# Minibinder substitutions against a DUF1579 domain-containing protein

The starting design is an 82-residue, three-helix minibinder that lies across strands and loops of its target, a DUF1579 domain-containing protein from Micrococcales.

Starting design: GLSEEEREDEVLRRVIRKFRRFAREYARENGGSLSSISSSEELEAAIEELAAFAVAAFQRKYGSVPEPLAFALVAIAKALLQ

Target (possibly a single domain): MADEHTLLQAFVGDWSAEGTARGVDLAGTPWRSIHSARWHSGKQFVVQDERANGPFDTMSFLGWDQERSTYFSWSIENHGYNREYLLTRDSDTWTFTGDQERATVTFSEDGRTQTHHWEFRPDGEWITLCDRVARRVD

Predicted complex (target, then binder):
């Protein structure tokens, strides 16, 4: 059994996130959410339930694909869209890479803060869409 | 010249304007399904329907819908139905 999946423990917990989605009115739209991330039965995959203002609700799965030797993320949201990401890690930074989007999640040294940065490339060049900070709730 | 942030803002502005156009056309063409909003529950359902349509239309046009832009589409749908 590969040990790579155990590093996903960094996401596990309850989090309160806030930030701004750029571009709706250029001053930004507040994006506030609560996250519940837990190990699925058997502790091989993490399941995250994100509930945001809007309402905008996302269920995500994070895992290690042994055959491909890579992490992945799969998500669904309450307006009928699903997303698949290649997930890579470099130290405390995790990168979610999709076809036209990518996000980084950087964990603080104490593991209690995630810093999110989201980018999009509609015309081939990356532009910033969103920055958020998630803080672990005790 | 424009700063990098200003250029990024202009690109995002164009993308969001296209979303608003798609959402308005959907609402106009489907007025019957959205025409009788008499409660907050009906308003929420109409917002969700319009947002789902806009997300699907964007996906067909551009191949994917970044999560922050999908979040922004919900805000646009609310604005169009107020």
């Amino acid at each position: 059994m590969a040990d790579e999946h155990t590093l996903l423990q960094a996401f596990v917990g309850d989090w309160s996130a806030e930030g701004t989605a750029r571009g709706v009115d250029l001053a930004g739209t507040p994006w506030r959410s609560i996250h519940s991330a837990r190990w699925h039965s058997g502790k091989q995959f993490v399941v995250q339930d994100e509930r945001a203002n809007g309402p905008f609700d996302t269920m995500s799965f994070l895992g290690w694909d042994q055959e491909r030797s890579t992490y992945f993320s799969w998500s669904i949201e309450n307006h009928g869209y699903n997303r698949e990401y290649l997930l890579t890690r470099d130290s405390d930074t995790w990168t979610f890479t999709g076809d036209q989007e990518r996000a980084t999640v950087t964990f603080s040294e104490d593991g209690r803060t995630q810093t999110h940065h989201w980018e999009f490339r509609p015309d081939g060049e990356w532009i910033t869409l969103c920055d958020r900070v998630a803080r672990r709730v005790d | 010249g424009l700063s990098e942030e200003e250029r990024e803002d202009e690109v995002l502005r164009r993308v969001i304007r296209k979303f608003r156009r798609f959402a308005r056309e959907y609402a106009r063409e489907n007025g019957g399904s959205l025409s009788s909003i008499s409660s907050s529950e009906e308003l929420e359902a109409a917002i969700e329907e319009l947002a789902a349509f806009a997300v699907a239309a964007f996906q067909r046009k551009y191949g994917s819908v970044p999560e922050p832009l999908a979040f922004a589409l919900v805000a646009i749908a609310k604005a169009l139905l107020q």

Binder helix 1 runs past target Arg22, Leu26 and Ile127, and helix 2 rests on target His79 and Tyr81. Helix 3 and the preceding loop meet target Trp31, Phe56, Trp118 and Phe120. All structures and binding effects are computed, not measured. Each candidate makes substitutions in the working design, the best binder so far.

1. Together, p.Glu44Arg, p.Gln59Val and p.Pro68Leu weaken predicted affinity. Binder Pro68 sits against target Trp31, Trp118, Leu129 and Cys130, where leucine may fit less well than the compact ring. The candidate cannot be placed reliably, so the cause is uncertain.

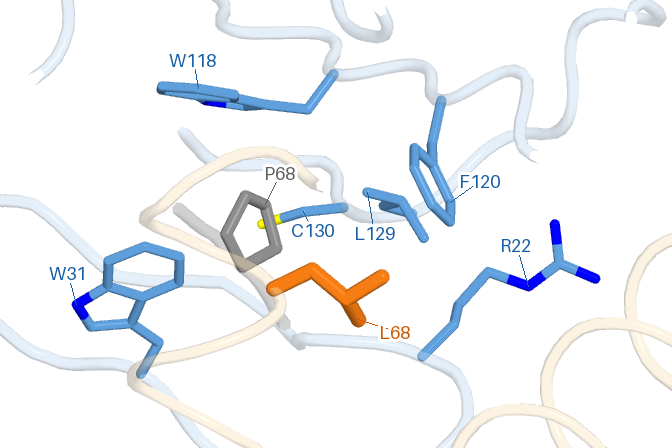
p.Pro68Leu overlaid on the earlier pose near target Trp31 and Trp118, with the old side chain gray, the new orange and target residues blue. These views use one predicted model apiece and draw its polar contacts as dashes; the text counts only contacts that most of the models share.

2. The computed effect of p.Ala52Gly, p.Phe71Pro and p.Lys78Asn is detrimental. No dependable pose emerges. The substitutions remove the binder ring that covers target Trp31 and Phe56, and both proline and glycine may destabilize their helices.

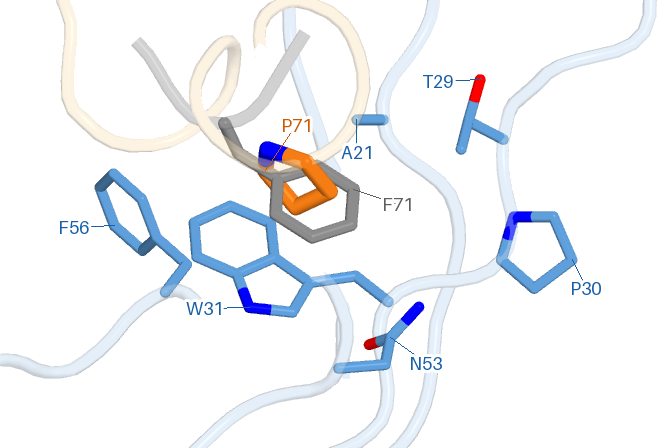
p.Phe71Pro overlaid on the earlier pose, near target Trp31 and Phe56.

3. The combination p.Glu8Tyr, p.Asp9Val and p.Leu12Gln is modelled as unfavorable for binding. Its placement is unresolved, but valine cannot keep the salt bridge to target Arg22, and glutamine probably suits target Ile127 less than leucine does.

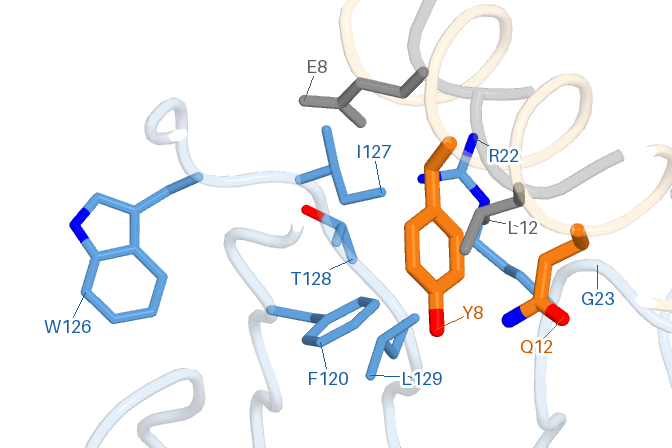
p.Glu8Tyr and p.Leu12Gln overlaid on the earlier pose, near target Arg22 and Ile127.

4. Relative to the working design, the candidate with p.Arg20Trp, p.Tyr62Leu and p.Pro68Tyr is predicted to bind far worse. Tyrosine may crowd the target tryptophans around binder position 68, and the arginine that bonds to target Val24's backbone is gone. No trustworthy pose supports either explanation.

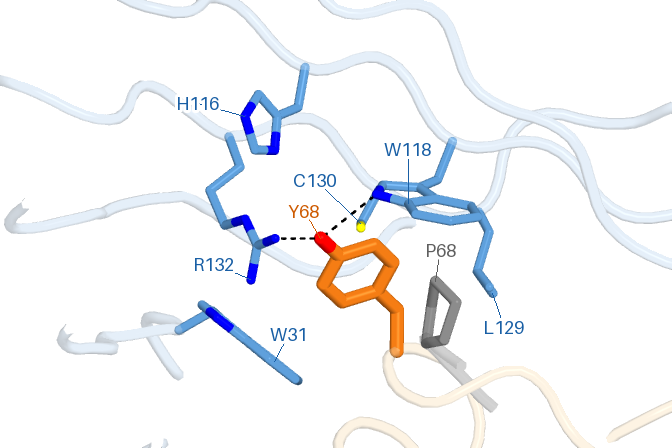
p.Pro68Tyr with target Trp31, Trp118 and Leu129.

5. With p.Glu5Asp, p.Leu12Glu and p.Pro66Gln, we expect much weaker binding. Binder Pro66 normally lies against target Glu101, Phe120 and Leu129. Glutamine may loosen that binder loop, while glutamate brings charge to a hydrophobic contact, though the new arrangement is uncertain.

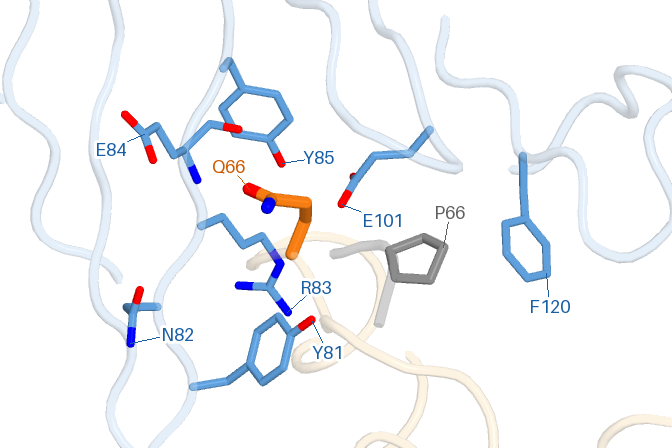
p.Pro66Gln overlaid on the earlier pose, near target Glu101 and Phe120.

6. The mutant with p.Val11Lys, p.Arg14Glu and p.Glu48Met is classed as reducing predicted affinity. It has no clear docking position. Reversing the charge of binder Arg14 could turn its salt bridge with target Asp123 into repulsion. The starting sequence remains the working design.

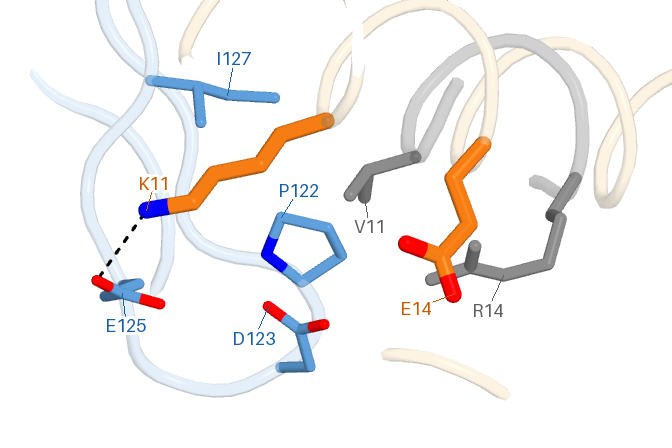
p.Val11Lys and p.Arg14Glu with target Asp123 and Ile127.

7. Together, p.Glu48His, p.Glu67Gln and p.Ala75Gln improve predicted affinity. At the start of helix 3, binder Glu67 sits near the like-charged target Glu50. Neutral glutamine hydrogen-bonds to it instead, keeping the bond to target Thr58 and the aromatic packing. This plausibly relieves repulsion, but binder His48 also gains a hydrogen bond to target His79, so credit cannot be assigned. All three substitutions carry forward.

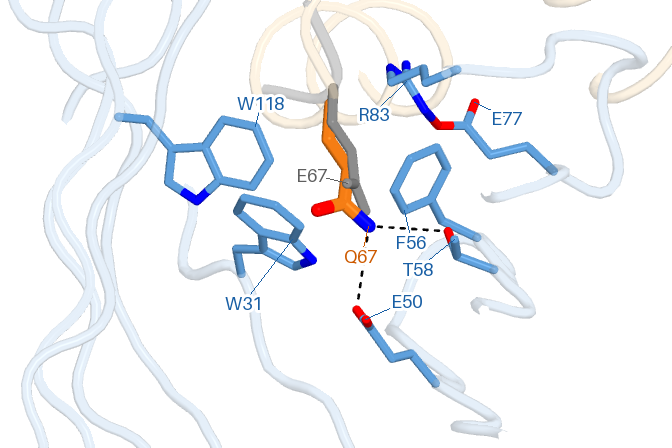
p.Glu67Gln with target Glu50, Thr58 and Trp118.

8. The computed effect of p.His48Ser, p.Gly63Ile and p.Ala72Asn is detrimental. Serine preserves the bond to target His79, isoleucine reaches target Gln100, and asparagine bonds to target Arg22's backbone. However, binder Gln67 loses its bond to target Glu50, which may outweigh these additions.

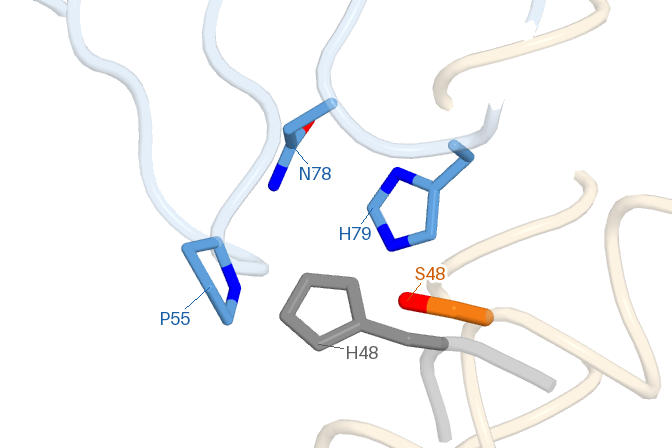
p.His48Ser with target Asn78 and His79.

9. The combination p.Ala52Glu, p.Gln67Asn and p.Phe71Met is modelled as strongly unfavorable. Asparagine, one carbon shorter, seems unable to reach its hydrogen-bond partners, target Glu50 and Thr58. Methionine keeps target Trp31 but loses Pro30, Asn53 and Phe56. Binder Glu52 bonds to target His79 as binder His48 lets go.

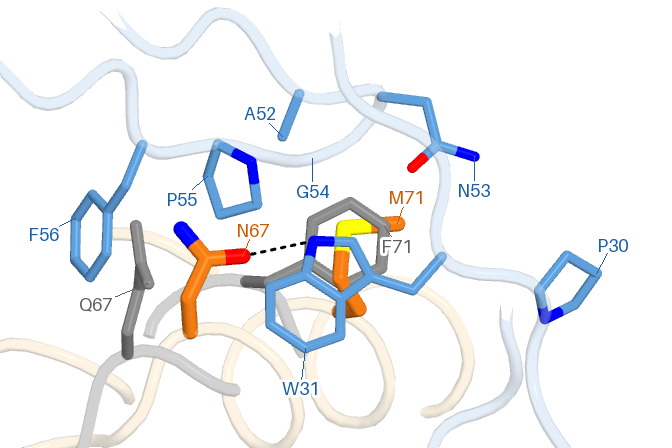
p.Gln67Asn and p.Phe71Met with target Trp31, Asn53 and Phe56.

10. Relative to the working design, the candidate with p.Val15Met, p.Ser35Ala and p.Val55Ile is predicted to bind better. Methionine spans target Phe120 as well as Pro122, and isoleucine meets target His79 as well as Tyr81; alanine makes no lasting contact. Fuller hydrophobic packing may explain the gain, despite a lost salt bridge to target Asp123. This becomes the working design.

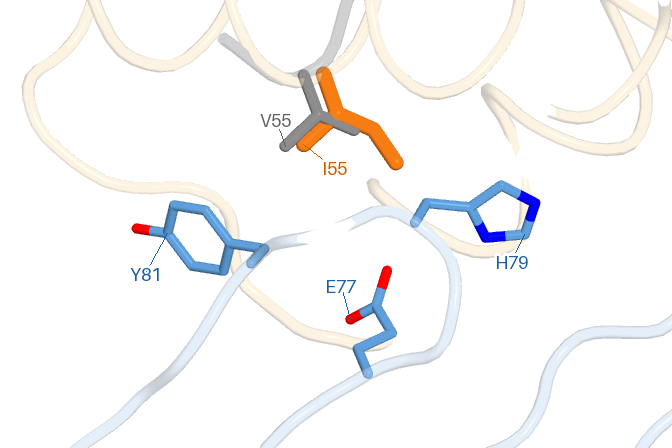
p.Val55Ile with target His79 and Tyr81.

11. With p.Val65Trp, p.Pro68Phe and p.Lys78Gln, we expect much weaker binding. Binder Val65 bonds through its backbone to target Tyr81 and Arg83. Bulky rings here and at binder position 68 may keep this segment from seating, although no reliable complex is available to show it.

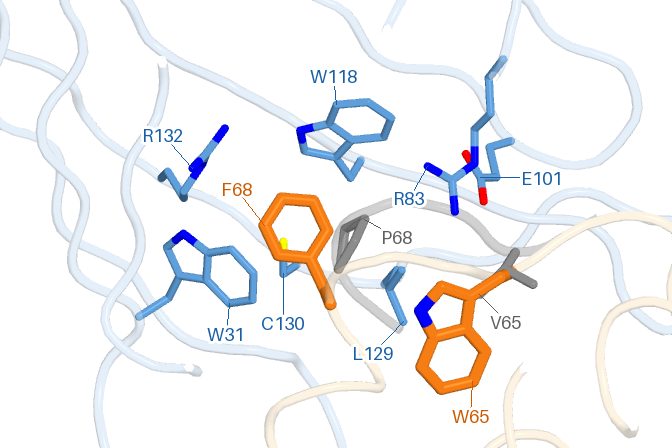
p.Pro68Phe and p.Val65Trp with target Trp31, Arg83 and Trp118.

12. The mutant with p.Ile16Leu, p.His48Arg and p.Ala79Ser is classed as enhancing predicted affinity. Leucine settles against target Leu26, which isoleucine only grazes. Arginine rests on target His79 without the former hydrogen bond, serine stays off the interface, and binder Glu44 gains contact with target Pro55. Added packing may be responsible. All three substitutions are kept.

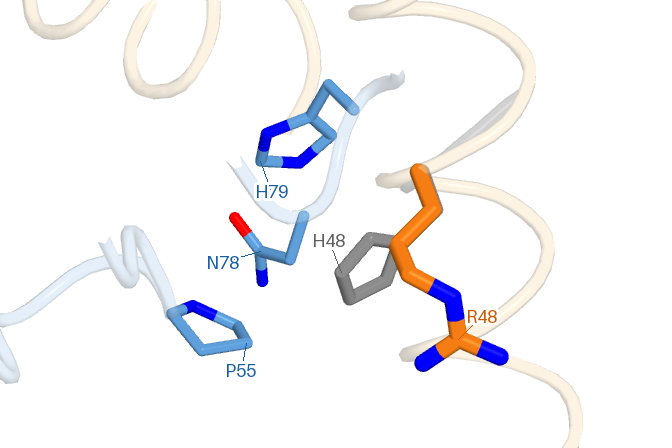
p.His48Arg with target Pro55 and His79.

13. Together, p.Arg48Gln, p.Leu73Ala and p.Gln75Phe weaken predicted affinity. Contact with target His79 persists, but phenylalanine trades a hydrogen bond to target Asn53's backbone for packing, and binder Gln67 loses its bond to target Glu50. Binder Leu73 has no steady target partner, so trimming it might instead affect the fold.

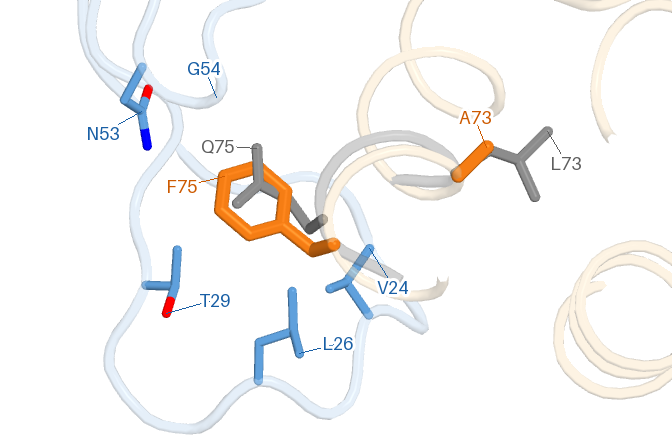
p.Gln75Phe and p.Leu73Ala with target Thr29, Asn53 and Gly54.

14. The computed effect of p.Met15Val, p.Leu16Ile and p.Arg48Gln is severely detrimental. Valine loses target Pro122, and the hydrogen bond to target Glu50 again disappears. Isoleucine and glutamine still touch target Leu26 and His79, respectively, so the contacts do not fully explain so large a drop.

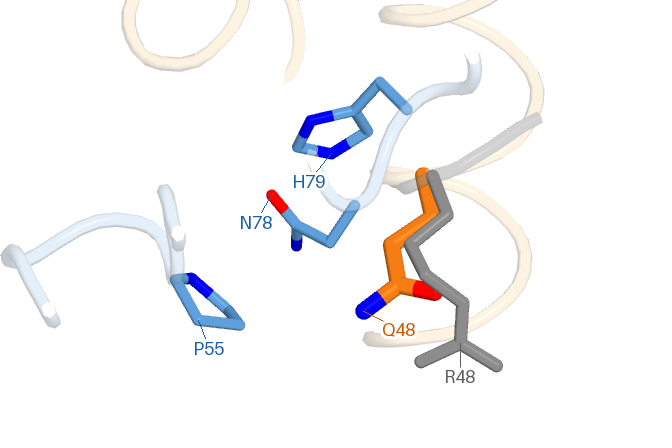
p.Arg48Gln with target Pro55 and His79.

15. The combination p.Met15Tyr, p.Ala72Met and p.Val74Gln is modelled as unfavorable. Tyrosine bonds to target Asp123, methionine reaches target Ala21, Leu26 and Leu129, and glutamine bonds to target Gly54's backbone. Lost hydrophobic contacts may matter more: binder position 74 leaves target Phe56, and binder Leu12 leaves target Ile127.

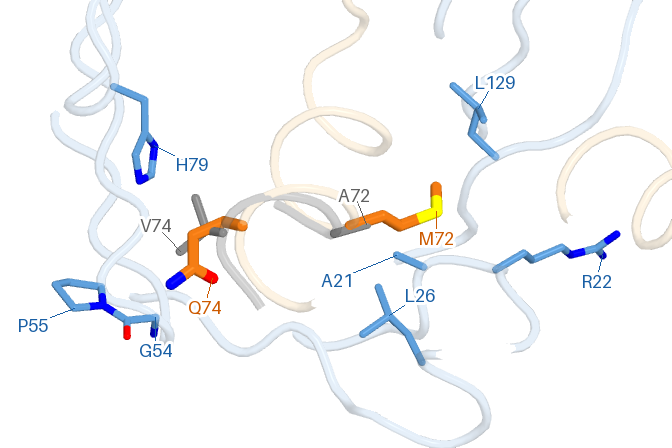
p.Val74Gln and p.Ala72Met with target Leu26, Gly54 and His79.

16. Relative to the working design, the candidate with p.Leu34Val, p.Ile55Val and p.Gln75Pro is predicted to bind far worse. Its pose is indeterminate. Proline removes the side chain bonded to target Asn53 and may kink helix 3, while binder Val55 offers less bulk toward target His79.

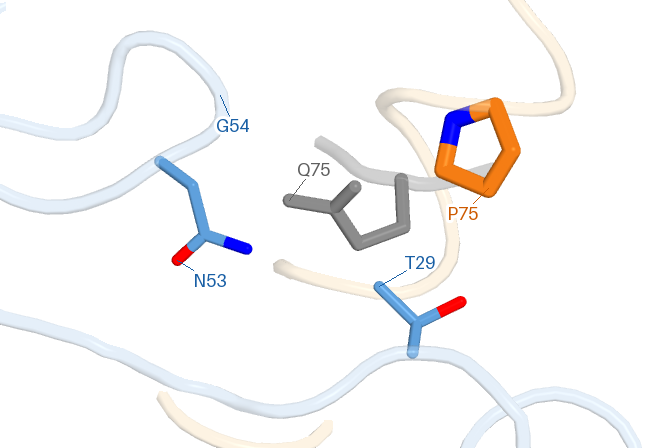
p.Gln75Pro overlaid on the earlier pose, near target Thr29 and Asn53.

17. With p.Leu12Asn, p.Gln67Val and p.Phe71Tyr, we expect much weaker binding. Valine keeps the aromatic contacts but cannot hydrogen-bond to target Glu50 or Thr58, possibly leaving them unsatisfied. Asparagine gives up packing against target Arg22 and Leu129. Tyrosine's new bonds to target Pro30 and Asn53 apparently do not compensate.

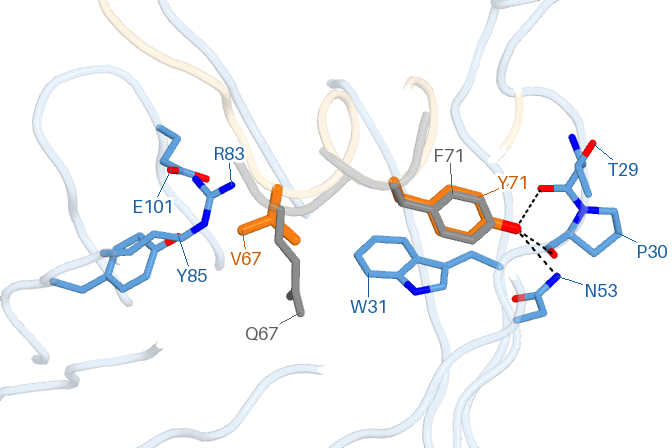
p.Gln67Val and p.Phe71Tyr with target Pro30, Trp31 and Asn53.

The best design overall is candidate 12, which also carries the substitutions from candidates 7 and 10, with arginine replacing histidine at position 48. Its interface is confidently modelled, and it is predicted to bind far better than the start.

Final design: GLSEEEREDEVLRRMLRKFRRFAREYARENGGSLASISSSEELEAAIRELAAFAIAAFQRKYGSVPQPLAFALVQIAKSLLQ

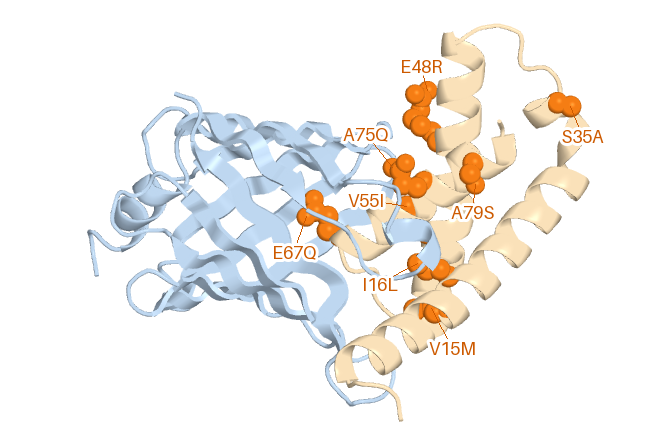
The final complex, with the target pale blue, the binder pale orange and side chains that differ from the start as orange spheres.

Because substitutions always come in groups, preferences at single positions are inferences. The predictions favor an interface centered on binder residues 65–71, against the target's aromatic patch. Val65 supplies backbone hydrogen bonds, Pro66 and Pro68 supply compact rings, and Phe71 covers target Trp31 and Phe56. Binder position 67 appears to need a neutral polar side chain long enough to reach target Glu50 and Thr58, as glutamine is.

Around this center, the predictions favor aliphatic packing from binder Leu12, Met15, Leu16, Ile55 and Val74, with Gln75 bonding to the target backbone and Arg48 resting on target His79. They disfavor larger residues at binder position 68, new prolines within helix 3, polar replacements for Leu12, and extra peripheral contacts that come at the expense of the bond to target Glu50.